# Reading a nanobody interface, side chain by side chain

The target, from an N-acetyltransferase domain-containing protein: MPTTPPLTLTDGQIVLREWTDADVPAMTALFDEPAVAYRTPLASPFDEAAARAYLTMIRRTRADGTRLHLAITENGGAPLGEVLLGLVQGALGYAVGAAHRGQGLASRATRLLTGHAHAVLGLPRVILQIEPDNAASTAVARAAGFRLTDEPPETVRSNGRTHTLLTWAHDAPPVRMYP

The starting nanobody: EVQLVESGGGLVQAGGSLRLFCAASGFDVEFNVMAWLRQAPGKRREWVADIDIYGSTFYADSVKDRFTISRDNAKNTVSLQMNSLKPEDTAIYFCARVYQGPWGEIRGDKDAVDYWGQGTQVTVSS

Co-folded model of the target and the binder:
């Protein structure tokens, strides 16, 4: 059977890598917090059982080509957060651990994965869906070169609440046509 | 390719019960948001119930406490148990796969459906 080599992406300042079983303690520390529960559908509390279920989902959806989840690291070591891409819609998400916010990690990870999505995965558009009151994520979208679209607001449900999301987009650069 | 096939519909008297089944192929129900919608004669399609990749469920107010959505990952099926049926539950019932956010968020409007089954008729007589 053909195998897909593990994906690693870098901009020289961060390394995005695939999650491993060794990362379970870090995942619980990163994702078991109120901000994650408020803005994502991830389990709350995000305990070890939740992290292992999440890894199972990550691996299955990686194998079937529907999702890509990467740990954000400085050098391939300890995870500081996650950046992920839903491959069907080109929708990007991220979560940076509370202790690691405000250092540009989310915008770097977003740029890096967006570039991979366009150049390697052939996606013409990548989107971010952001609640209007989420100033931090709005700043990340701008820093990563996304623009606010005129798409109607979308409603989603997670963790007992309804979210209204605005759509930000990044389009692939034009491709030269050669006869 | 994605395929959804509903079954279990039929005629039932008010107060009765039915269980609908949806067999999926081409993807795993375990890792997708799945929903039941219905369309009564002369009405728009309406959201009935959904289940997300974390097992969290939602029900329309009109069916809350009477209907239960569940899935069987080994058989790759989603089901809808319908109890205390009323004539106003008469409709064609559709299984659907829902577009979801990167985190697996449920989209709550009708335009979020990326694939439908053919539907199964439920008729509740008074």
């Amino acid at each position: 059977m053909p195998t897909t080599p593990p994906l690693t992406l870098t901009d020289g300042q961060i390394v995005l890598r695939e999650w491993t079983d060794a990362d379970v303690p870090a995942m619980t520390a990163l994702f078991d917090e109120p901000a994650v529960a408020y803005r994502t559908p991830l389990a709350s509390p995000f305990d070890e059982a939740a992290a292992r279920a999440y890894l199972t989902m990550i691996r299955r959806t990686r194998a079937d080509g529907t999702r890509l989840h990467l740990a954000i690291t400085e050098n391939g070591g300890a995870p500081l957060g996650e950046v992920l891409l839903g491959l069907v819609q080109g929708a990007l998400g991220y979560a940076v651990g509370a202790a690691h916010r405000g250092q540009g990690l989310a915008s770097r990870a977003t740029r890096l994965l967006t570039g991979h999505a366009h150049a390697v995965l052939g996606l013409p558009r990548v989107i971010l869906q952001i609640e209007p009151d989420n100033a931090a994520s709005t700043a990340v979208a701008r820093a990563a070169g996304f623009r606010l679209t005129d798409e109607p607001p979308e409603t989603v449900r997670s963790n007992g609440r309804t979210h209204t999301l605005l759509t930000w987009a990044h389009d692939a650069p034009p491709v030269r046509m050669y006869p | 390719e994605v395929q959804l096939v509903e079954s279990g519909g039929g005629l039932v008297q008010a107060g009765g019960s039915l269980r609908l089944f949806c067999a999926a192929s081409g993807f795993d129900v375990e890792f997708n948001v799945m929903a039941w919608l219905r369309q009564a004669p002369g009405k728009r399609r309406e959201w009935v119930a959904d289940i997300d990749i974390y097992g969290s469920t939602f029900y329309a107010d009109s069916v809350k406490d009477r209907f239960t959505i569940s899935r069987d990952n080994a058989k790759n099926t989603v089901s809808l148990q319908m109890n205390s049926l009323k004539p106003e539950d008469t409709a064609i019932y559709f299984c659907a796969r829902v577009y979801q956010g990167p985190w697996g968020e449920i989209r709550g409007d009708k335009d979020a459906v990326d694939y439908w089954g053919q539907g199964t008729q439920v008729t509740v007589s008074s």

The site includes a helix carrying target Met57 and Arg60, a largely nonpolar patch around target Pro41, Leu84 and Tyr94, and a strand running from target Glu154 to Arg157. The nanobody's CDR1 loop meets the helix, CDR3 covers the patch and strand, and CDR2 touches all three.

All structures and outcomes here are a model's predictions, plausible but untested by experiment. Numbering is sequential along each chain, not an antibody scheme, and residues are the nanobody's unless marked as the target's.

## CDR3 and the target strand

What does p.Gly108Leu do, replacing a glycine whose backbone hydrogen-bonds to that of target Thr155?

Prediction: The mutant ranks higher and becomes the best design so far. Leu108 keeps the bond and rests against target Thr155, Val156 and Arg157, although Ile53 leaves target Met57. Covering more of the strand probably helps.

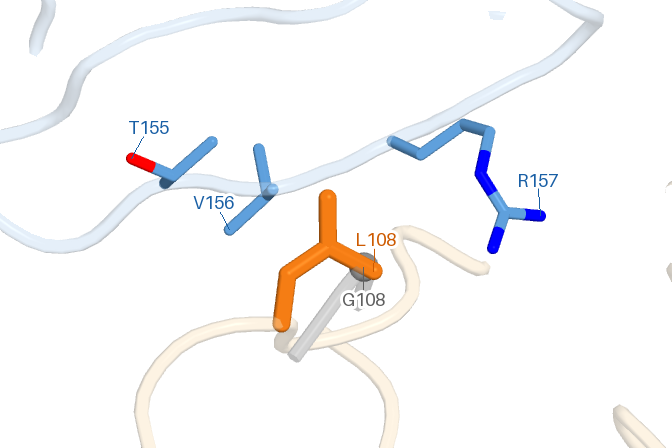
p.Gly108Leu beside target Thr155, Val156 and Arg157, with the old residue gray, the new orange and the target blue. Here and below, any dashes link polar atoms that lie close in one sampled model; the text goes by what most predictions agree on, which may be fewer bonds.

What about p.Phe27His with p.Ile106Asp? Phe27 grazes target Asp64, while Ile106 shares a backbone hydrogen bond with target Arg157.

Prediction: This pair ranks far lower. His27 still grazes target Asp64, but Asp106 loses the bond, and Asp50 loses its salt bridge to target Arg157. A charge at 106 may unsettle the strand pairing, though neither substitution is tested alone.

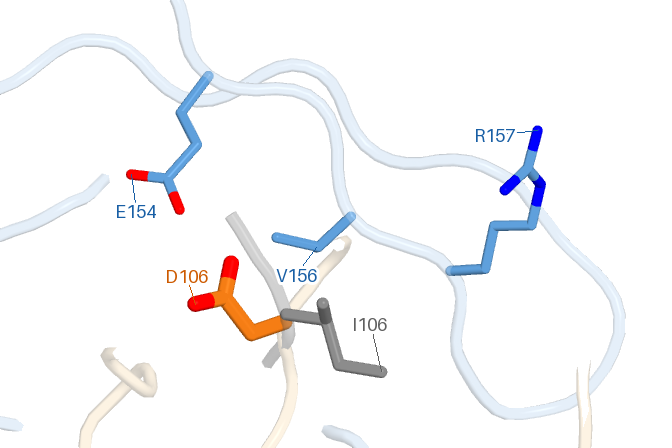
p.Ile106Asp near target Glu154, Val156 and Arg157.

## The nonpolar patch and the strand

How do p.Ile53Leu and p.Trp103Pro fare? Ile53 now has no consistent partner, whereas Trp103 nestles among target Thr40, Pro41, Leu42, Leu84, Tyr94 and Ala95.

Prediction: They are predicted to weaken binding greatly. The model cannot place the mutant reliably, plausibly because proline cannot fill the space of tryptophan's broad rings.

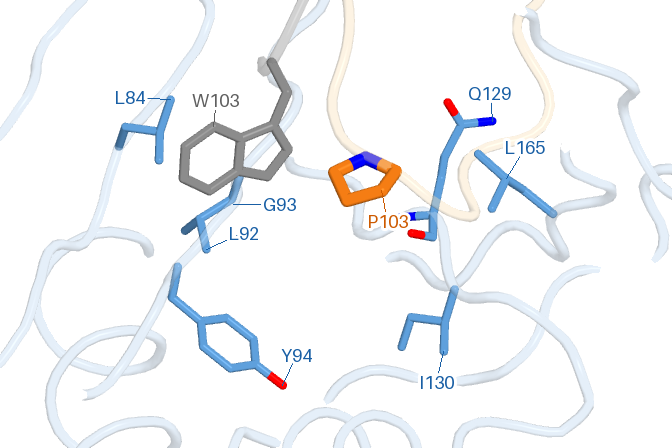
p.Trp103Pro, overlaid on the earlier design's pose, near target Leu84, Gly93 and Tyr94.

What follows from p.Leu108Ala, which trims the side chain lying along target Thr155, Val156 and Arg157?

Prediction: It ranks worse, so leucine stays. Ala108 retains the backbone bond and touches target Thr155 and Arg157 but not Val156, while Ile53 regains target Met57. A lone methyl group probably buries too little surface.

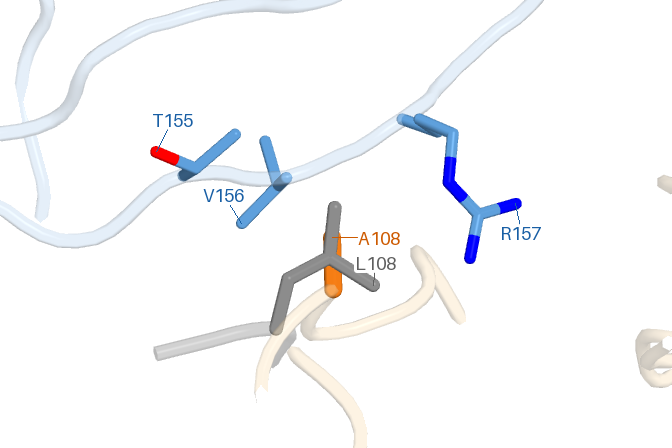
p.Leu108Ala against target Thr155, Val156 and Arg157.

## Around the CDR3 tip

Where does p.Tyr99Met with p.Gly101Gln rank? Tyr99 leans on target Gln89, and Gly101 brushes target Arg67.

Prediction: Far lower than the best design so far, with no dependable bound structure. The loop may need glycine's compactness, tyrosine's ring, or both.

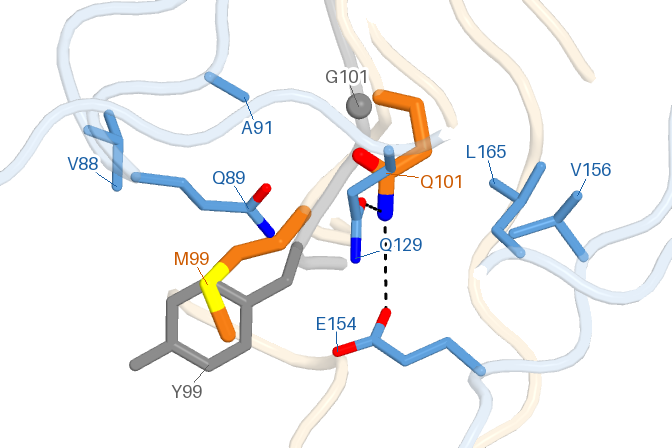
p.Tyr99Met and p.Gly101Gln near target Val88, Gln89 and Gln129.

What if p.Gly101Trp changes that same glycine while p.Phe58Arg replaces a ring resting on target Arg157?

Prediction: The combination is expected to reduce affinity sharply, and its placement is uncertain. Tryptophan could crowd the loop, and arginine could repel target Arg157.

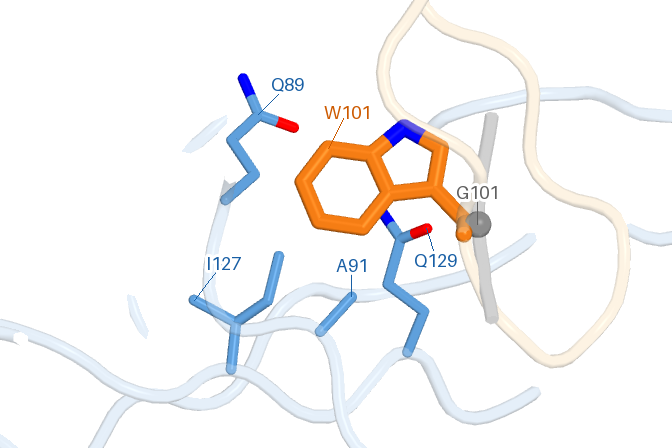
p.Gly101Trp near target Gln89, Ala91, Ile127 and Gln129.

How about p.Gly104Trp and p.Glu105Leu? Gly104 skims target Arg67, and Glu105 lies against target Val156 and Ser158.

Prediction: This mutant ranks much worse and has no trustworthy docked arrangement. Losing a flexible glycine or a water-friendly glutamate might distort the loop beside Trp103.

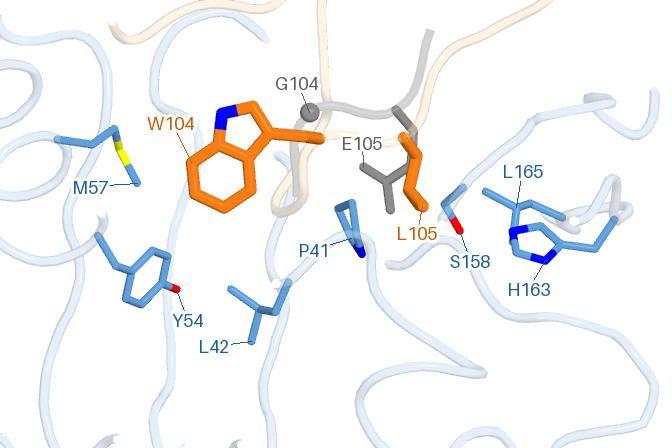
p.Gly104Trp and p.Glu105Leu amid target Pro41, Met57, Ser158 and His163.

What happens when that glutamate changes through p.Glu105Met, alongside p.Lys110Tyr at a position with no lasting target contact?

Prediction: A large drop in rank follows. Met105 reaches target Thr40, Pro41, Val156 and His163, while Tyr110 finds no regular partner. These contacts do not explain the loss.

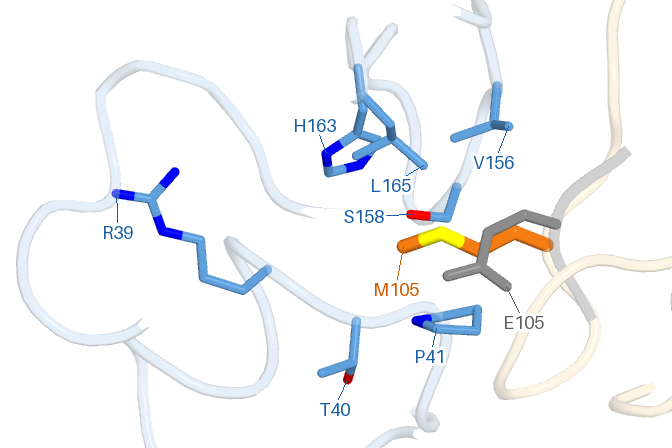
p.Glu105Met near target Thr40, Pro41, Val156 and His163.

What do p.Pro102Gln and p.Trp103Tyr do? Trp103 occupies the nonpolar patch. Pro102 touches target Leu84, Ala91, Leu92 and Gly93, and its backbone hydrogen-bonds to target Arg67.

Prediction: Together they are predicted to diminish binding severely, leaving the bound geometry unresolved. Proline's rigidity and tryptophan's larger surface may both matter.

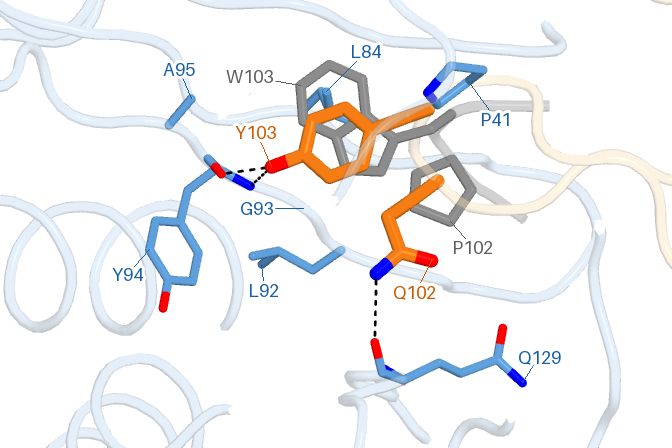
p.Pro102Gln and p.Trp103Tyr near target Pro41, Leu84, Gly93 and Tyr94.

## The CDR3 flanks and neighboring loops

How does p.Gln100Glu with p.Leu108Val compare? Gln100 lightly contacts target Arg67 and Gln89, while Leu108 covers target Thr155 through Arg157.

Prediction: The pair ranks better, and both substitutions carry forward. Glu100 forms a salt bridge with target Arg67. Val108 keeps the backbone bond and contacts target Thr155 and Arg157. Nearby, Pro102 trades target Ala91 and Leu92 for Gln129, and Tyr99 leaves target Gln89. The charge pairing could be responsible, as could valine's preference for an extended backbone.

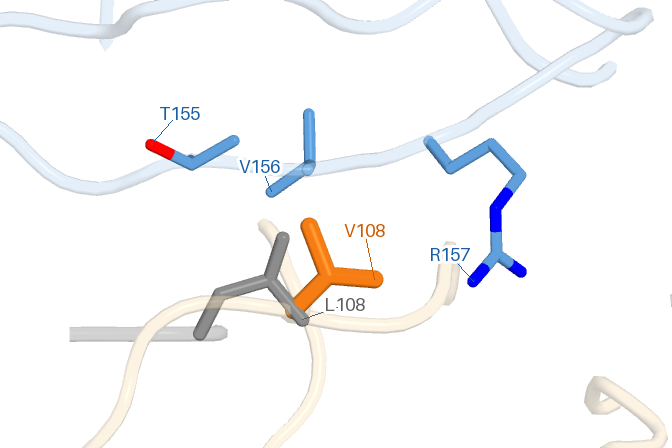
p.Leu108Val along target Thr155, Val156 and Arg157.

What comes of p.Tyr54Asp with p.Phe58Arg? The nanobody's Tyr54 touches the target's Pro41, Tyr54 and Met57, and Phe58 meets target Arg157.

Prediction: The mutant ranks far lower and cannot be docked with confidence. Exchanging two aromatic rings for charges probably sacrifices useful packing.

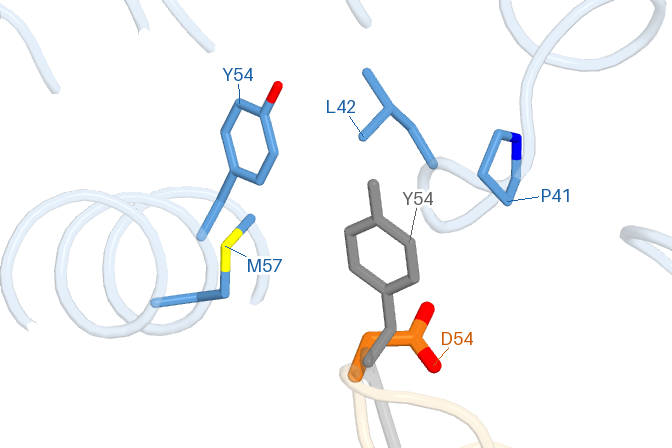
p.Tyr54Asp, overlaid on the earlier design's pose, near target Pro41, Tyr54 and Met57.

What about p.Ile106Leu and p.Asp109Leu? Ile106 holds target Arg157 through packing and a backbone bond, while Asp109 hydrogen-bonds to the backbone of target Thr155.

Prediction: These are expected to reduce affinity greatly, and no reliable complex emerges. Leucine's side chain cannot accept a hydrogen bond as Asp109 does, though altered branching at 106 might also contribute.

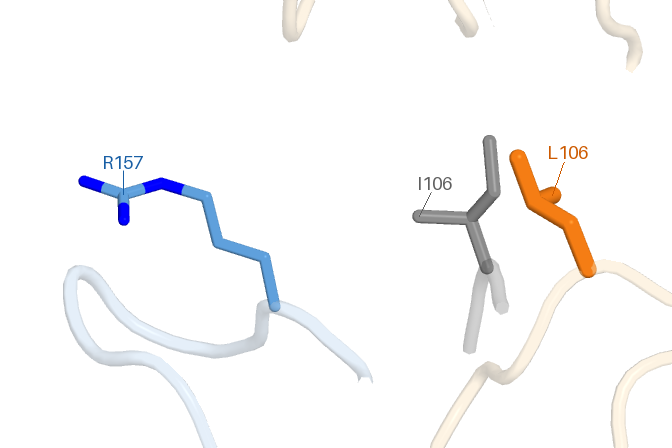
p.Ile106Leu beside target Arg157.

Where do p.Phe31Leu and p.Glu105Ile lead? Phe31 sits on target Met57, Arg60 and Thr61, and Glu105 now touches target Pro41 and Val156.

Prediction: To a much worse rank and an uncertain placement. Leucine may cover the helix less well. Each nonpolar replacement of Glu105 has also fared badly, though always alongside another substitution.

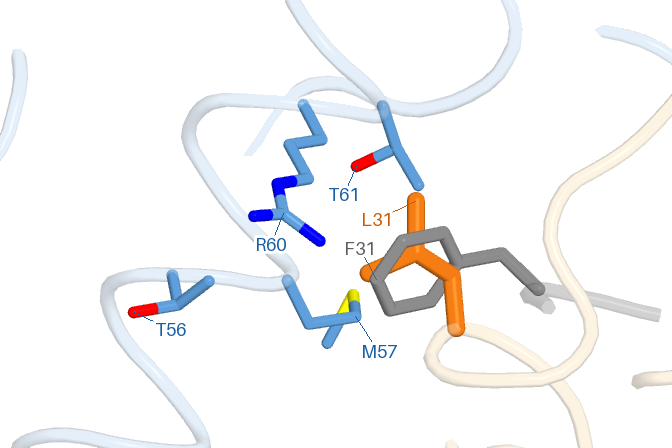
p.Phe31Leu against target Met57, Arg60 and Thr61.

What is the effect of p.Gly101Ala with p.Asp109Leu? Gly101 now just reaches target Gln129 and Val156, and Asp109 bonds to target Thr155.

Prediction: The pair is predicted to weaken binding markedly, with no clear binding mode. Losing aspartate's hydrogen bond is again a suspect, but even a methyl group at 101 might strain the loop.

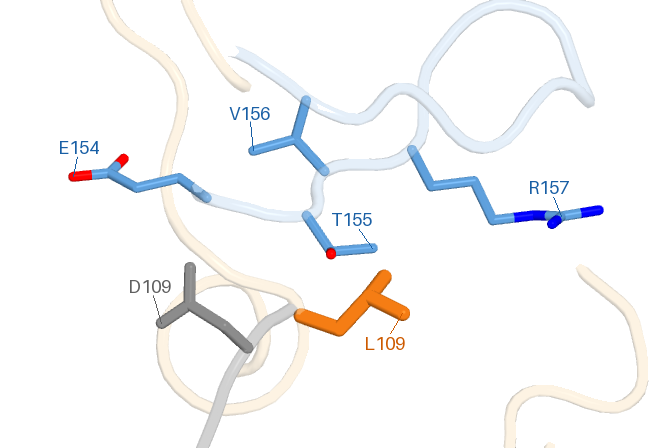
p.Asp109Leu near target Glu154, Thr155 and Val156.

## Around target Arg157

How do p.Phe58Tyr and p.Ile106Pro fare? Both old residues press against target Arg157, and Ile106 also bonds to its backbone.

Prediction: The mutant ranks higher and becomes the best design so far. Tyr58 still rests on target Arg157. Pro106 gives up that packing but keeps the backbone bond, presumably through its carbonyl, since proline has no amide hydrogen. Proline may stiffen the loop favorably, or tyrosine may suit the arginine better, but the contacts do not settle it.

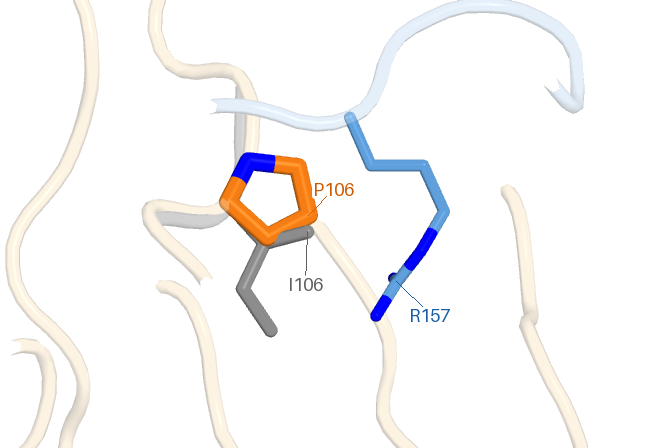
p.Ile106Pro beside target Arg157.

What does p.Tyr58Trp do by enlarging the ring that faces target Arg157?

Prediction: It ranks about the same, so tyrosine stays. Trp58 touches the same arginine, suggesting that a single ring is enough.

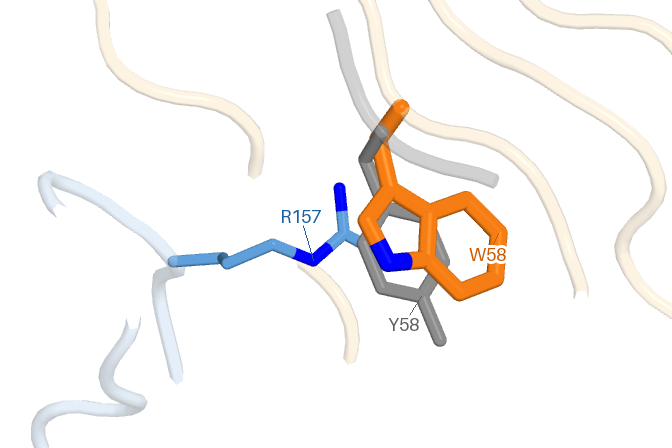
p.Tyr58Trp beside target Arg157.

## The whole interface

The best design overall carries p.Phe58Tyr, p.Gln100Glu, p.Ile106Pro and p.Gly108Val. It ranks far higher than the start, and its interface is confidently predicted.

Its sequence: EVQLVESGGGLVQAGGSLRLFCAASGFDVEFNVMAWLRQAPGKRREWVADIDIYGSTYYADSVKDRFTISRDNAKNTVSLQMNSLKPEDTAIYFCARVYEGPWGEPRVDKDAVDYWGQGTQVTVSS

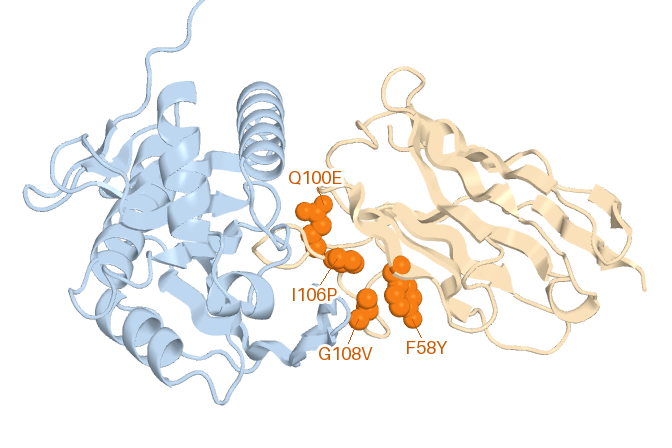
The final complex, with the target pale blue, the nanobody pale orange and side chains that differ from the start as orange spheres.

The predictions favor a binder that sets a broad aromatic, Trp103, into the nonpolar patch and runs CDR3 along the target strand. There, Pro106, Val108 and Asp109 hydrogen-bond to the target's backbone, and a branched nonpolar side chain at 108 is the best-isolated preference.

Around that core, they favor aromatic rings at 31 and 54 against the helix and at 58 against target Arg157. Acidic residues complement the target's arginines: Glu30, Asp50 and Glu100 pair with target Arg60, Arg157 and Arg67, respectively. Arg107 does the reverse with target Glu154.

The cautions come mostly from paired substitutions, so individual blame is uncertain. The predictions favor keeping Gly101, Pro102, Trp103 and Gly104 intact, avoiding charges at 54, 58 and 106, and avoiding nonpolar replacements for Glu105 and Asp109.